How can a small helical protein hold on to a surface that mixes greasy side chains with charges and exposed backbone? Nonpolar groups need a close fit to exclude water, while polar groups need partners to replace the water they lose. The target here is a YraN family protein from Brevundimonas, and the binder is an 81-residue miniprotein. Every structure and binding effect described is a computed prediction, not a measurement.

Target sequence: MRCPPDHLPEPRAAQRAARSRKGLNARKQGHQGEWLAALYLMAKGYQILGFRLKTPQAEIDLLARKGSILAVVEVKRRQSPELALMALSSDQQERLLNAGNRIVRTRPSLQKLEPRLDLIALSPGRLPRHLKGLTTTQGTAF

Starting binder: MKIFKKFSPEFRRALMRIIEKFAKKAKKADEEEEEEAVEEFVAAFLALMEANEEEFEDFDDEDFKEFPQDFQELLAAARRR

The predicted pose of the binder on its target:
Amino acid sequence: MRCPPDHLPEPRAAQRAARSRKGLNARKQGHQGEWLAALYLMAKGYQILGFRLKTPQAEIDLLARKGSILAVVEVKRRQSPELALMALSSDQQERLLNAGNRIVRTRPSLQKLEPRLDLIALSPGRLPRHLKGLTTTQGTAF
Amino acid sequence: MKIFKKFSPEFRRALMRIIEKFAKKAKKADEEEEEEAVEEFVAAFLALMEANEEEFEDFDDEDFKEFPQDFQELLAAARRR
């Protein structure tokens, strides 16, 4: 929804603003969502360790730590948190956990941390929902 | 700091106001109050971004990756006050 701004742009600027809004929506919604998820985690006391990390097992949206937990975080944008959870397949959950396990095995500074798979669900008109410790997967939650 | 300097003065002031409000509220908070402060902070930041899409028009992928570090520094500074 577009609200009138405090200042009215010039006619050409108004046309550019409309196109920019369309372009922003079509652009890198992943970047905006991942930023919001990272800010949310930092406000909750997490330290962000990595962003869009490529591993042989999976691409990790966010890697963060808090206390003894290494959070492997997937960010999903859906109409509801339930739909976001449904969009995260058990195969993807397993690959993400495997990536987290490998990180703790191969990085000495992280070896004492316990990997945990988390989901941050971003839904229109709602605050982020942080679902901690998704259960792996082979026979859970259908 | 690099990312913060790319923002207009008006956007920077609005962002700092949101961060300072969060830091003040979180400083005194128990766990439930801290979660409420986090939610308020996130909602305010989202609204600010949506109202100021032009501030991000020239951001590339590296700018987006550097923002979390700049933000962590701003938050730490606000909490020390």
């Amino acid at each position: 929804m577009r609200c009138p701004p405090d200042h009215l742009p010039e006619p050409r600027a108004a046309q550019r603003a409309a196109r920019s809004r369309k372009g922003l929506n079509a652009r890198k919604q992943g970047h905006q969502g991942e930023w919001l998820a990272a800010l949310y985690l930092m406000a909750k006391g997490y330290q962000i360790l990595g962003f869009r990390l490529k591993t042989p097992q999976a691409e990790i949206d966010l890697l963060a730590r808090k206390g003894s937990i290494l959070a492997v975080v997937e960010v999903k944008r859906r109409q509801s948190p339930e739909l976001a959870l449904m969009a995260l397949s058990s195969d993807q959950q397993e690959r993400l956990l495997n990536a987290g396990n490998r990180i703790v095995r191969t990085r000495p500074s992280l070896q004492k941390l316990e990997p945990r798979l988390d989901l941050i669900a971003l839904s229109p008109g709602r605050l982020p929902r942080h679902l901690k410790g998704l259960t792996t997967t082979q026979g859970t939650a259908f | 700091m690099k990312i913060f300097k790319k923002f207009s003065p008006e956007f920077r002031r609005a962002l700092m106001r949101i961060i300072e409000k969060f830091a003040k509220k979180a400083k005194k908070a128990d766990e439930e109050e801290e979660e409420e402060a986090v939610e308020e902070f996130v909602a305010a930041f989202l609204a600010l971004m949506e109202a100021n899409e032009e501030e991000f028009e020239d951001f590339d992928d590296e700018d987006f990756k550097e923002f979390p570090q700049d933000f962590q520094e701003l938050l730490a500074a606000a909490r020390r006050r």

The starting binder, which is the first lead, uses mainly its helices 3 and 5 to cover the target's helical Trp35, Leu39, Met42 and Ala43 and the strand residue Phe51.

## Mutant 1

Problem: Is Val38→Trp expected to increase the binder's affinity for the target?

Solution: No; a large decrease is expected. Val38, in binder helix 3, nestles against the target's Tyr40, Ala43 and Lys44. With tryptophan, no reliable binding arrangement emerges, probably because the indole is too big for that space.

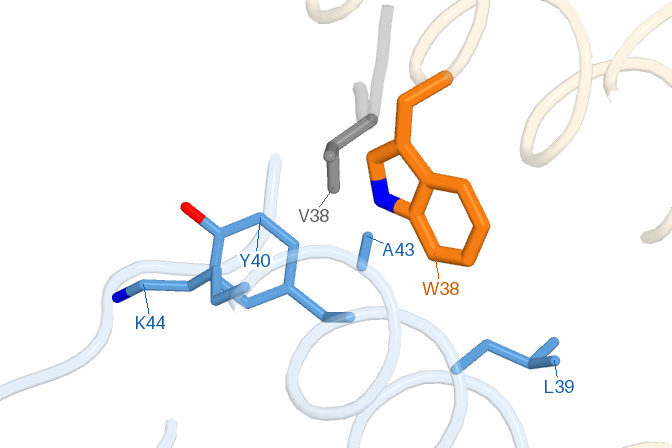
Val38→Trp beside target Leu39, Tyr40, Ala43 and Lys44, with the old side chain gray, the new one orange and target residues blue. Here and below, any dashes link polar atoms that lie close in one sampled model; some don't hold up in repeat predictions, and the text doesn't count them.

## Mutant 2

Problem: Would the mutant with Ala26→Gln, Ala43→Arg and Phe71→Val be predicted to bind less well than the current lead?

Solution: No, it should bind far better, and it becomes the lead. Gln26, in helix 2, hydrogen-bonds to the backbone of target Ala43, where alanine made no lasting contact. Binder Arg43 rests against target Leu127, which alanine only grazed. Val71 keeps target Met42 but gives up Leu39. The new contacts plausibly help, though no replacement is tested alone.

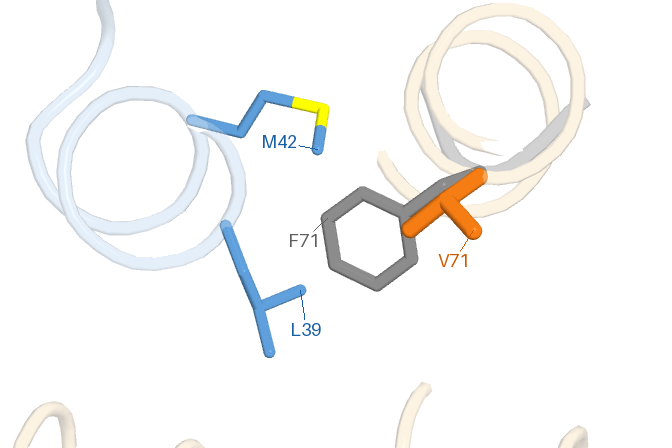
Phe71→Val with target Leu39 and Met42.

## Mutant 3

Problem: Assess whether Gln72→Ile damages predicted binding.

Solution: It does, severely. Gln72, in helix 5, lies against target Met42, Gln47 and Ile48 and hydrogen-bonds to the Ile48 backbone. Isoleucine retains only Met42, and binder Arg79 also loses its hydrogen bond to the backbone of target Ala43. The amide appears to fasten this helix to the target's strand, which a hydrocarbon cannot do.

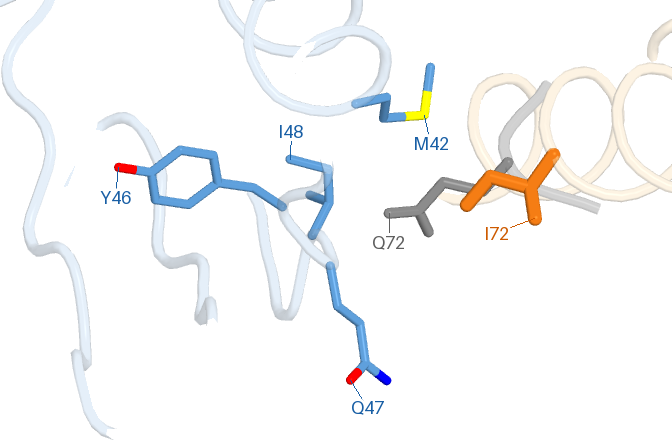
Gln72→Ile with target Met42, Gln47 and Ile48.

## Mutant 4

Problem: Does the Gln69→Met mutant lose predicted affinity?

Solution: No, it gains affinity and becomes the lead. Gln69, in helix 5, only brushes target Ile48, whereas methionine settles against it. A flexible nonpolar chain probably suits this greasy strand residue better than an amide does. Binder Phe64 also picks up target Lys28.

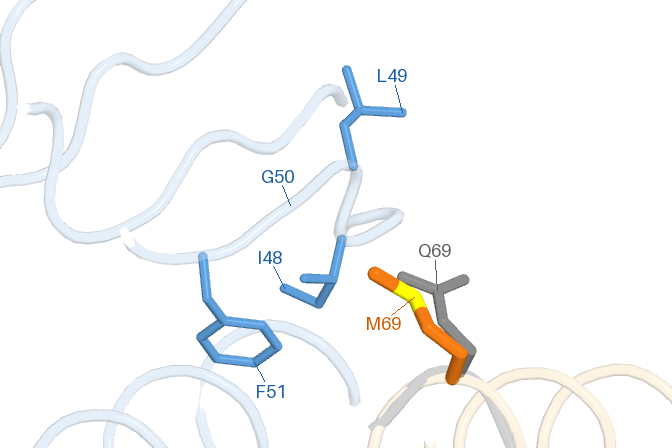
Gln69→Met near target Ile48 and Phe51.

## Mutant 5

Problem: Are Phe41→Trp, Arg43→Phe, Phe45→Met and Asp60→Ala together expected to increase affinity?

Solution: No; a large decrease is expected, and the complex cannot be modelled reliably. In the lead, binder Phe41 and Phe45 cover target Leu39 and, respectively, Ala43 and Trp35. Binder Arg43 meets target Leu127, while the loop residue Asp60 has no regular partner. Reshaping both central rings may spoil the fit, but the blame cannot be divided.

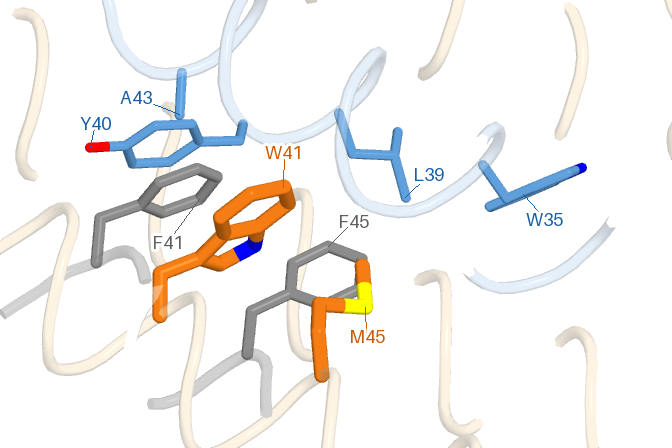
Phe41→Trp and Phe45→Met with target Trp35, Leu39, Tyr40 and Ala43.

## Mutant 6

Problem: Would the mutant with Phe41→Tyr, Val42→Asp and Leu75→Tyr be predicted to bind less well than the current lead?

Solution: Yes, far less well, with no dependable docking arrangement. The original side chains all make nonpolar contacts: Phe41 with target Leu39 and Ala43, Val42 with target Tyr40, and Leu75 with target Met42. Burying hydroxyls and a carboxylate there is likely to be costly, although their effects are not separated.

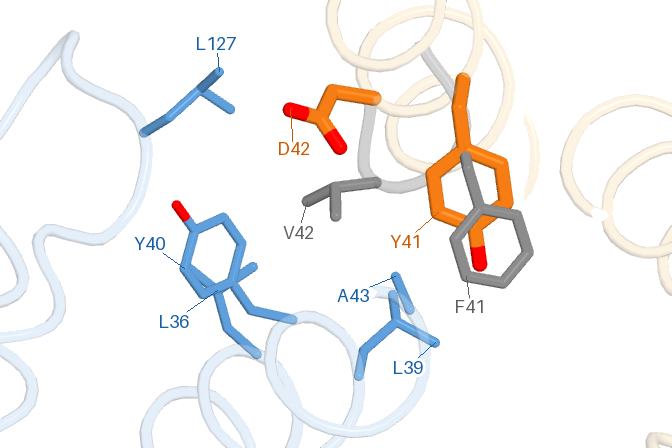
Val42→Asp and Phe41→Tyr, laid onto the earlier design's pose, near target Leu36, Leu39, Tyr40 and Ala43.

## Mutant 7

Problem: Assess whether Lys65→Asp damages predicted binding.

Solution: It doesn't; binding is about stable, and the lead is unchanged. Lys65, in helix 5, skims target Phe51. Aspartate sits against that ring and forms a salt bridge with target Arg52. The cost of stripping water from the charges may cancel the attraction.

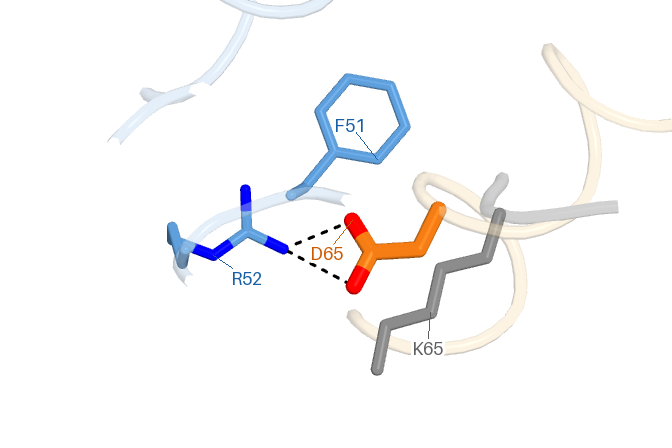
Lys65→Asp with target Phe51 and Arg52.

## Mutant 8

Problem: Does the Glu39→Asn mutant lose predicted affinity?

Solution: No, affinity is roughly preserved, and the lead stays. Either side chain at this helix 3 position touches target Leu127, so the charge seems unnecessary. Binder Phe67 loses contact with target Trp35 at no evident cost.

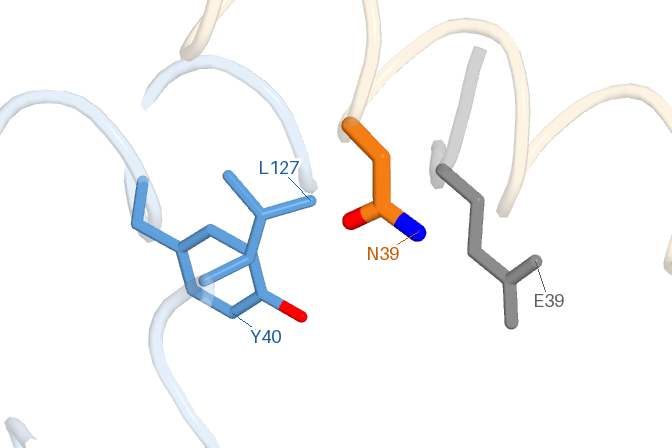
Glu39→Asn with target Tyr40 and Leu127.

## Mutant 9

Problem: Is Pro68→Phe expected to increase affinity?

Solution: Yes, an increase is expected, and this mutant becomes the lead. Pro68, in helix 5, touches target Trp35 and Phe51. Phenylalanine lies against Trp35 and Leu39, while binder Lys65 and Met69 take up Phe51. The larger ring probably fills this hydrophobic patch better, even though binder Phe45 and Phe67 lose Trp35.

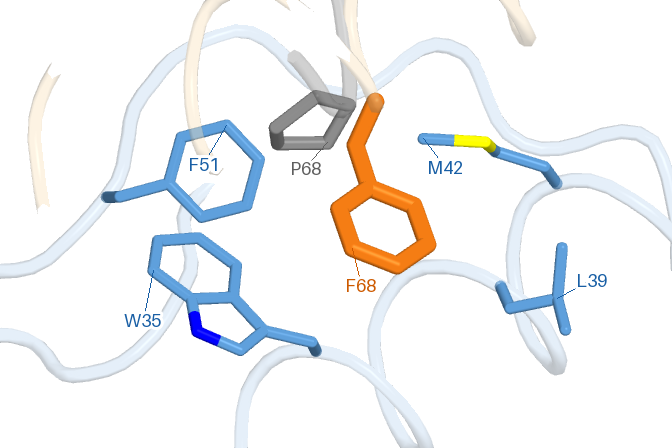
Pro68→Phe with target Trp35, Leu39, Met42 and Phe51.

## Mutant 10

Problem: Would the mutant with Glu39→Val, Arg43→Leu, Phe68→Ser and Arg79→Met be predicted to bind less well than the current lead?

Solution: Yes, far less well, and the binder shifts position. Val39 still touches target Leu127, but binder Leu43 does not. Ser68 keeps target Trp35 and trades Leu39 for Phe51. Met79 cannot reproduce the hydrogen bonds from arginine to the backbone of target Met42 and Ala43. Losing those bonds and the ring are both plausible causes.

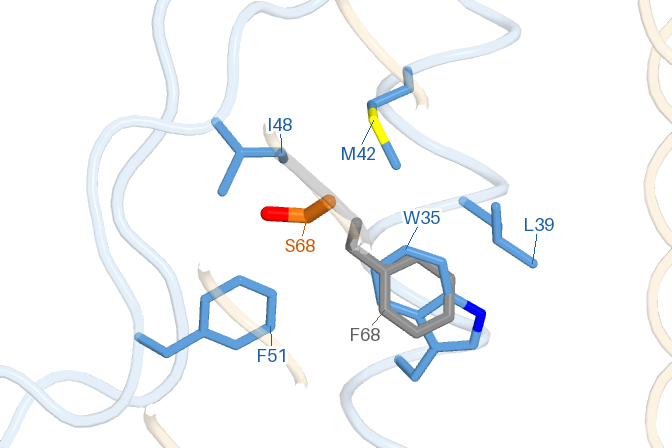
Phe68→Ser with target Trp35, Leu39 and Phe51.

## Mutant 11

Problem: Assess whether Phe22→Tyr, Glu53→Trp, Phe64→Tyr and Val71→Met together damage predicted binding.

Solution: They do; binding suffers. Tyr22 adds a hydrogen bond to the backbone of target Ala43, but binder Gln26 loses its own. Trp53, in helix 4, reaches target Ser20, Tyr64 stays on target Trp35, and Met71 firms up contact with target Leu39. The binder moves, so these additions may come at the expense of overall fit.

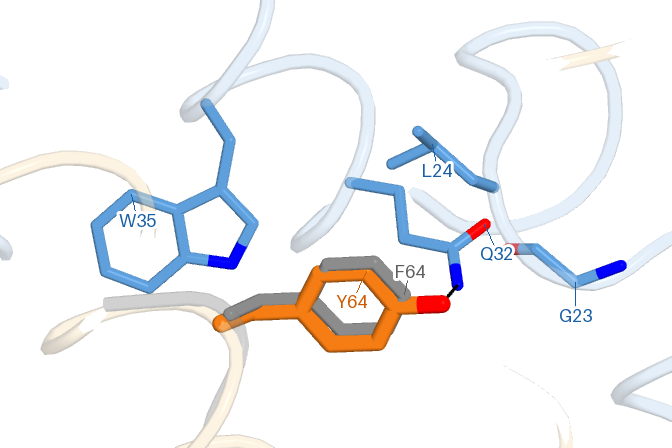
Phe64→Tyr, with the old binder laid onto the new pose, near target Leu24, Gln32 and Trp35.

## Mutant 12

Problem: Does the mutant with Phe41→Leu, Arg43→Trp, Phe68→Ile and Gln72→Ile lose predicted affinity?

Solution: Yes, much affinity is lost, and the binder is displaced. Leu41 no longer reaches target Ala43, and Ile68 exchanges target Leu39 for Phe51. Trp43 spreads along the target loop from Gly125 to Leu127 without rescuing the mutant. Ile72 again forfeits the hydrogen bond to target Ile48; harmful on its own earlier, it is a likely contributor.

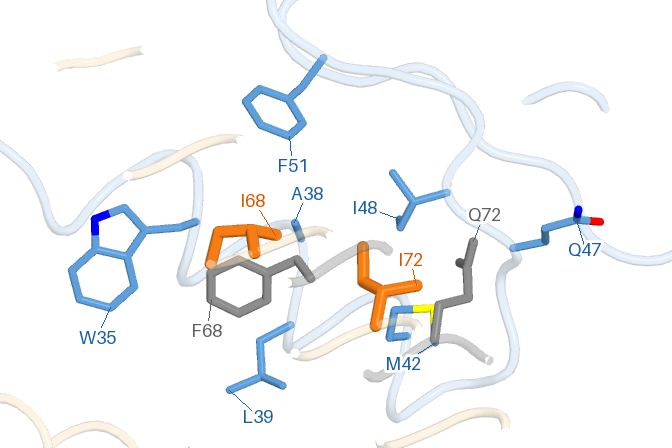
Gln72→Ile and Phe68→Ile with target Trp35, Leu39, Met42, Gln47, Ile48 and Phe51.

## Mutant 13

Problem: Is Ala14→Gly expected to increase affinity?

Solution: No; essentially no change is expected, so the lead stands. Neither residue at this helix 2 position makes lasting contact with the target, which probably explains the indifference.

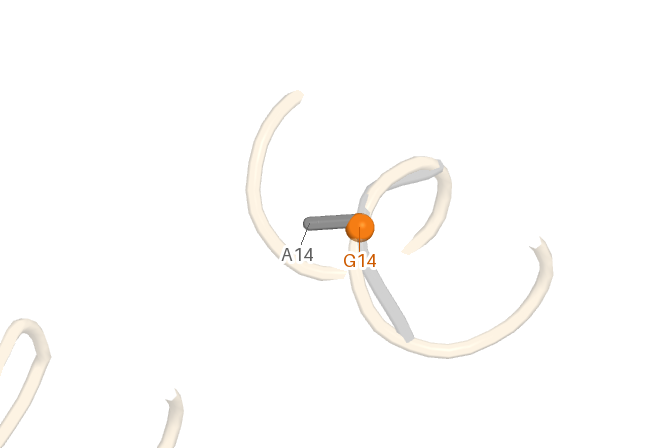
Ala14→Gly, with the old binder laid onto the new pose and no target residue close enough to draw.

## Mutant 14

Problem: Would the mutant with Phe45→Leu, Glu53→Leu and Met69→Lys be predicted to bind less well than the current lead?

Solution: Yes, far less well, and it sits differently. Leu45 keeps target Leu39, and Leu53 newly meets target Ser20 and Leu24. Lys69, however, abandons target Phe51, while binder Gln72 and Leu75 lose nonpolar contact with target Ile48 and Met42, respectively. A loosened helix 5 may be responsible, but no replacement is isolated.

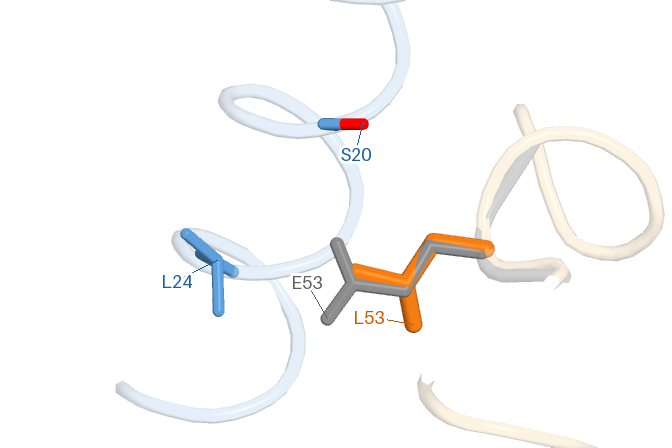
Glu53→Leu, with the old binder laid onto the new pose, near target Ser20 and Leu24.

## Mutant 15

Problem: Assess whether Phe22→Met, Arg43→Lys and Lys65→Ile together damage predicted binding.

Solution: They don't; binding is about stable, and the lead is kept. Met22 has only a glancing contact with target Ala43, where the ring sat firmly. Binder Lys43 preserves contact with target Leu127, and Ile65 with target Trp35 and Phe51. Much the same surface stays covered, which may explain the tolerance.

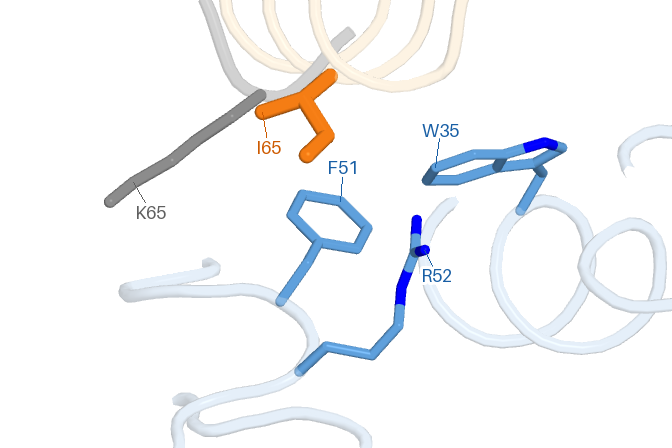
Lys65→Ile with target Trp35, Phe51 and Arg52.

## Mutant 16

Problem: Does the Lys65→Leu mutant lose predicted affinity?

Solution: Yes, a great deal. Lysine touches target Trp35 and Phe51, whereas leucine keeps only Phe51. Hydrophobicity alone seems an unlikely cause, since isoleucine is tolerated in the preceding combination. Shape may matter, but the contacts do not explain so large a drop.

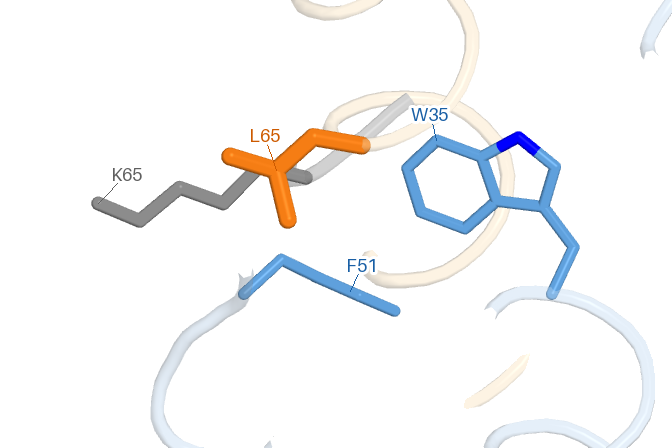
Lys65→Leu with target Trp35 and Phe51.

## Mutant 17

Problem: Is Phe68→Tyr expected to increase affinity?

Solution: No; little change is expected, and phenylalanine stays. Tyrosine keeps target Trp35 and Leu39 and also touches Met42. The shared ring apparently does the work, with the hydroxyl merely tolerated.

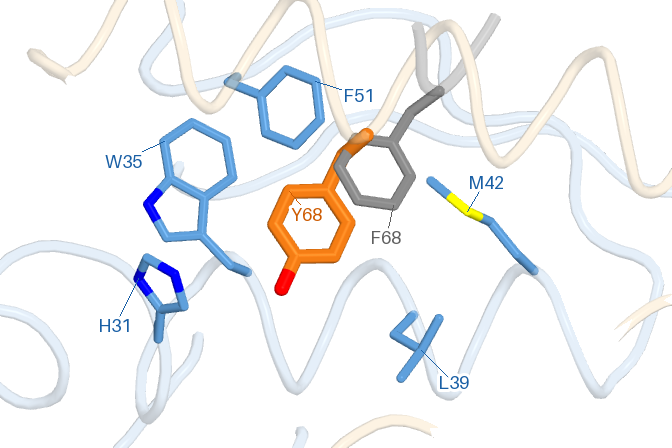
Phe68→Tyr with target Trp35, Leu39 and Met42.

## Mutant 18

Problem: Would the mutant with Glu39→Gly, Arg43→His, Phe64→Met and Lys65→Asp be predicted to bind less well than the current lead?

Solution: No, it should bind better, and it becomes the lead. Binder Gly39 and His43 largely release target Leu127, which binder Val42 takes up. Met64 stays against target Trp35. Asp65 hydrogen-bonds to Trp35, touches Phe51 and pairs with Arg52, while binder Glu35 gains a salt bridge to target Lys44. Aspartate alone made little difference in an earlier lead, so the gain may depend on its new surroundings or the other replacements.

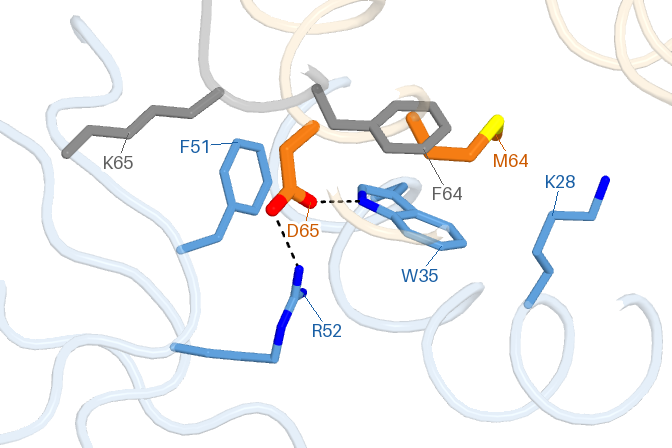
Lys65→Asp and Phe64→Met with target Lys28, Trp35, Phe51 and Arg52.

## What the target wants

Mutant 18 is the best design overall, with a confidently modelled interface and far better predicted binding than the start. It carries Ala26→Gln, Glu39→Gly, Ala43→His, Phe64→Met, Lys65→Asp, Pro68→Phe, Gln69→Met and Phe71→Val.

Final binder: MKIFKKFSPEFRRALMRIIEKFAKKQKKADEEEEEEAVGEFVHAFLALMEANEEEFEDFDDEDMDEFFMDVQELLAAARRR

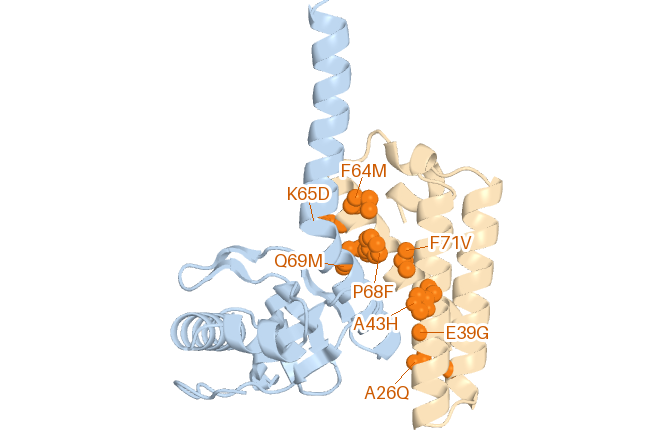
The final complex, with the target pale blue, the binder pale orange and side chains that differ from the start as orange spheres.

The predictions favor fitted nonpolar cover for the target's Trp35, Leu39, Met42 and Ala43. On the binder, that means a compact valine at 38, an aromatic ring at 68 and, on evidence from combinations only, keeping Phe41, Val42, Phe45 and Leu75. Methionine at 69 suits the target's Ile48 and Phe51.

Around this core, they favor polar side chains that bond to the target's backbone: most clearly Gln72, with Gln26 and Arg79 less directly supported. Binder Asp65 complements target Arg52, though that pairing alone brings no clear predicted gain. Binder positions 14, 39 and 43 appear more forgiving.

The predictions argue against tryptophan at 38, isoleucine at 72 and leucine at 65. More tentatively, they also discourage charge in the nonpolar core and large greasy side chains at 53, whose extra contacts accompany a shifted binder and weaker computed binding.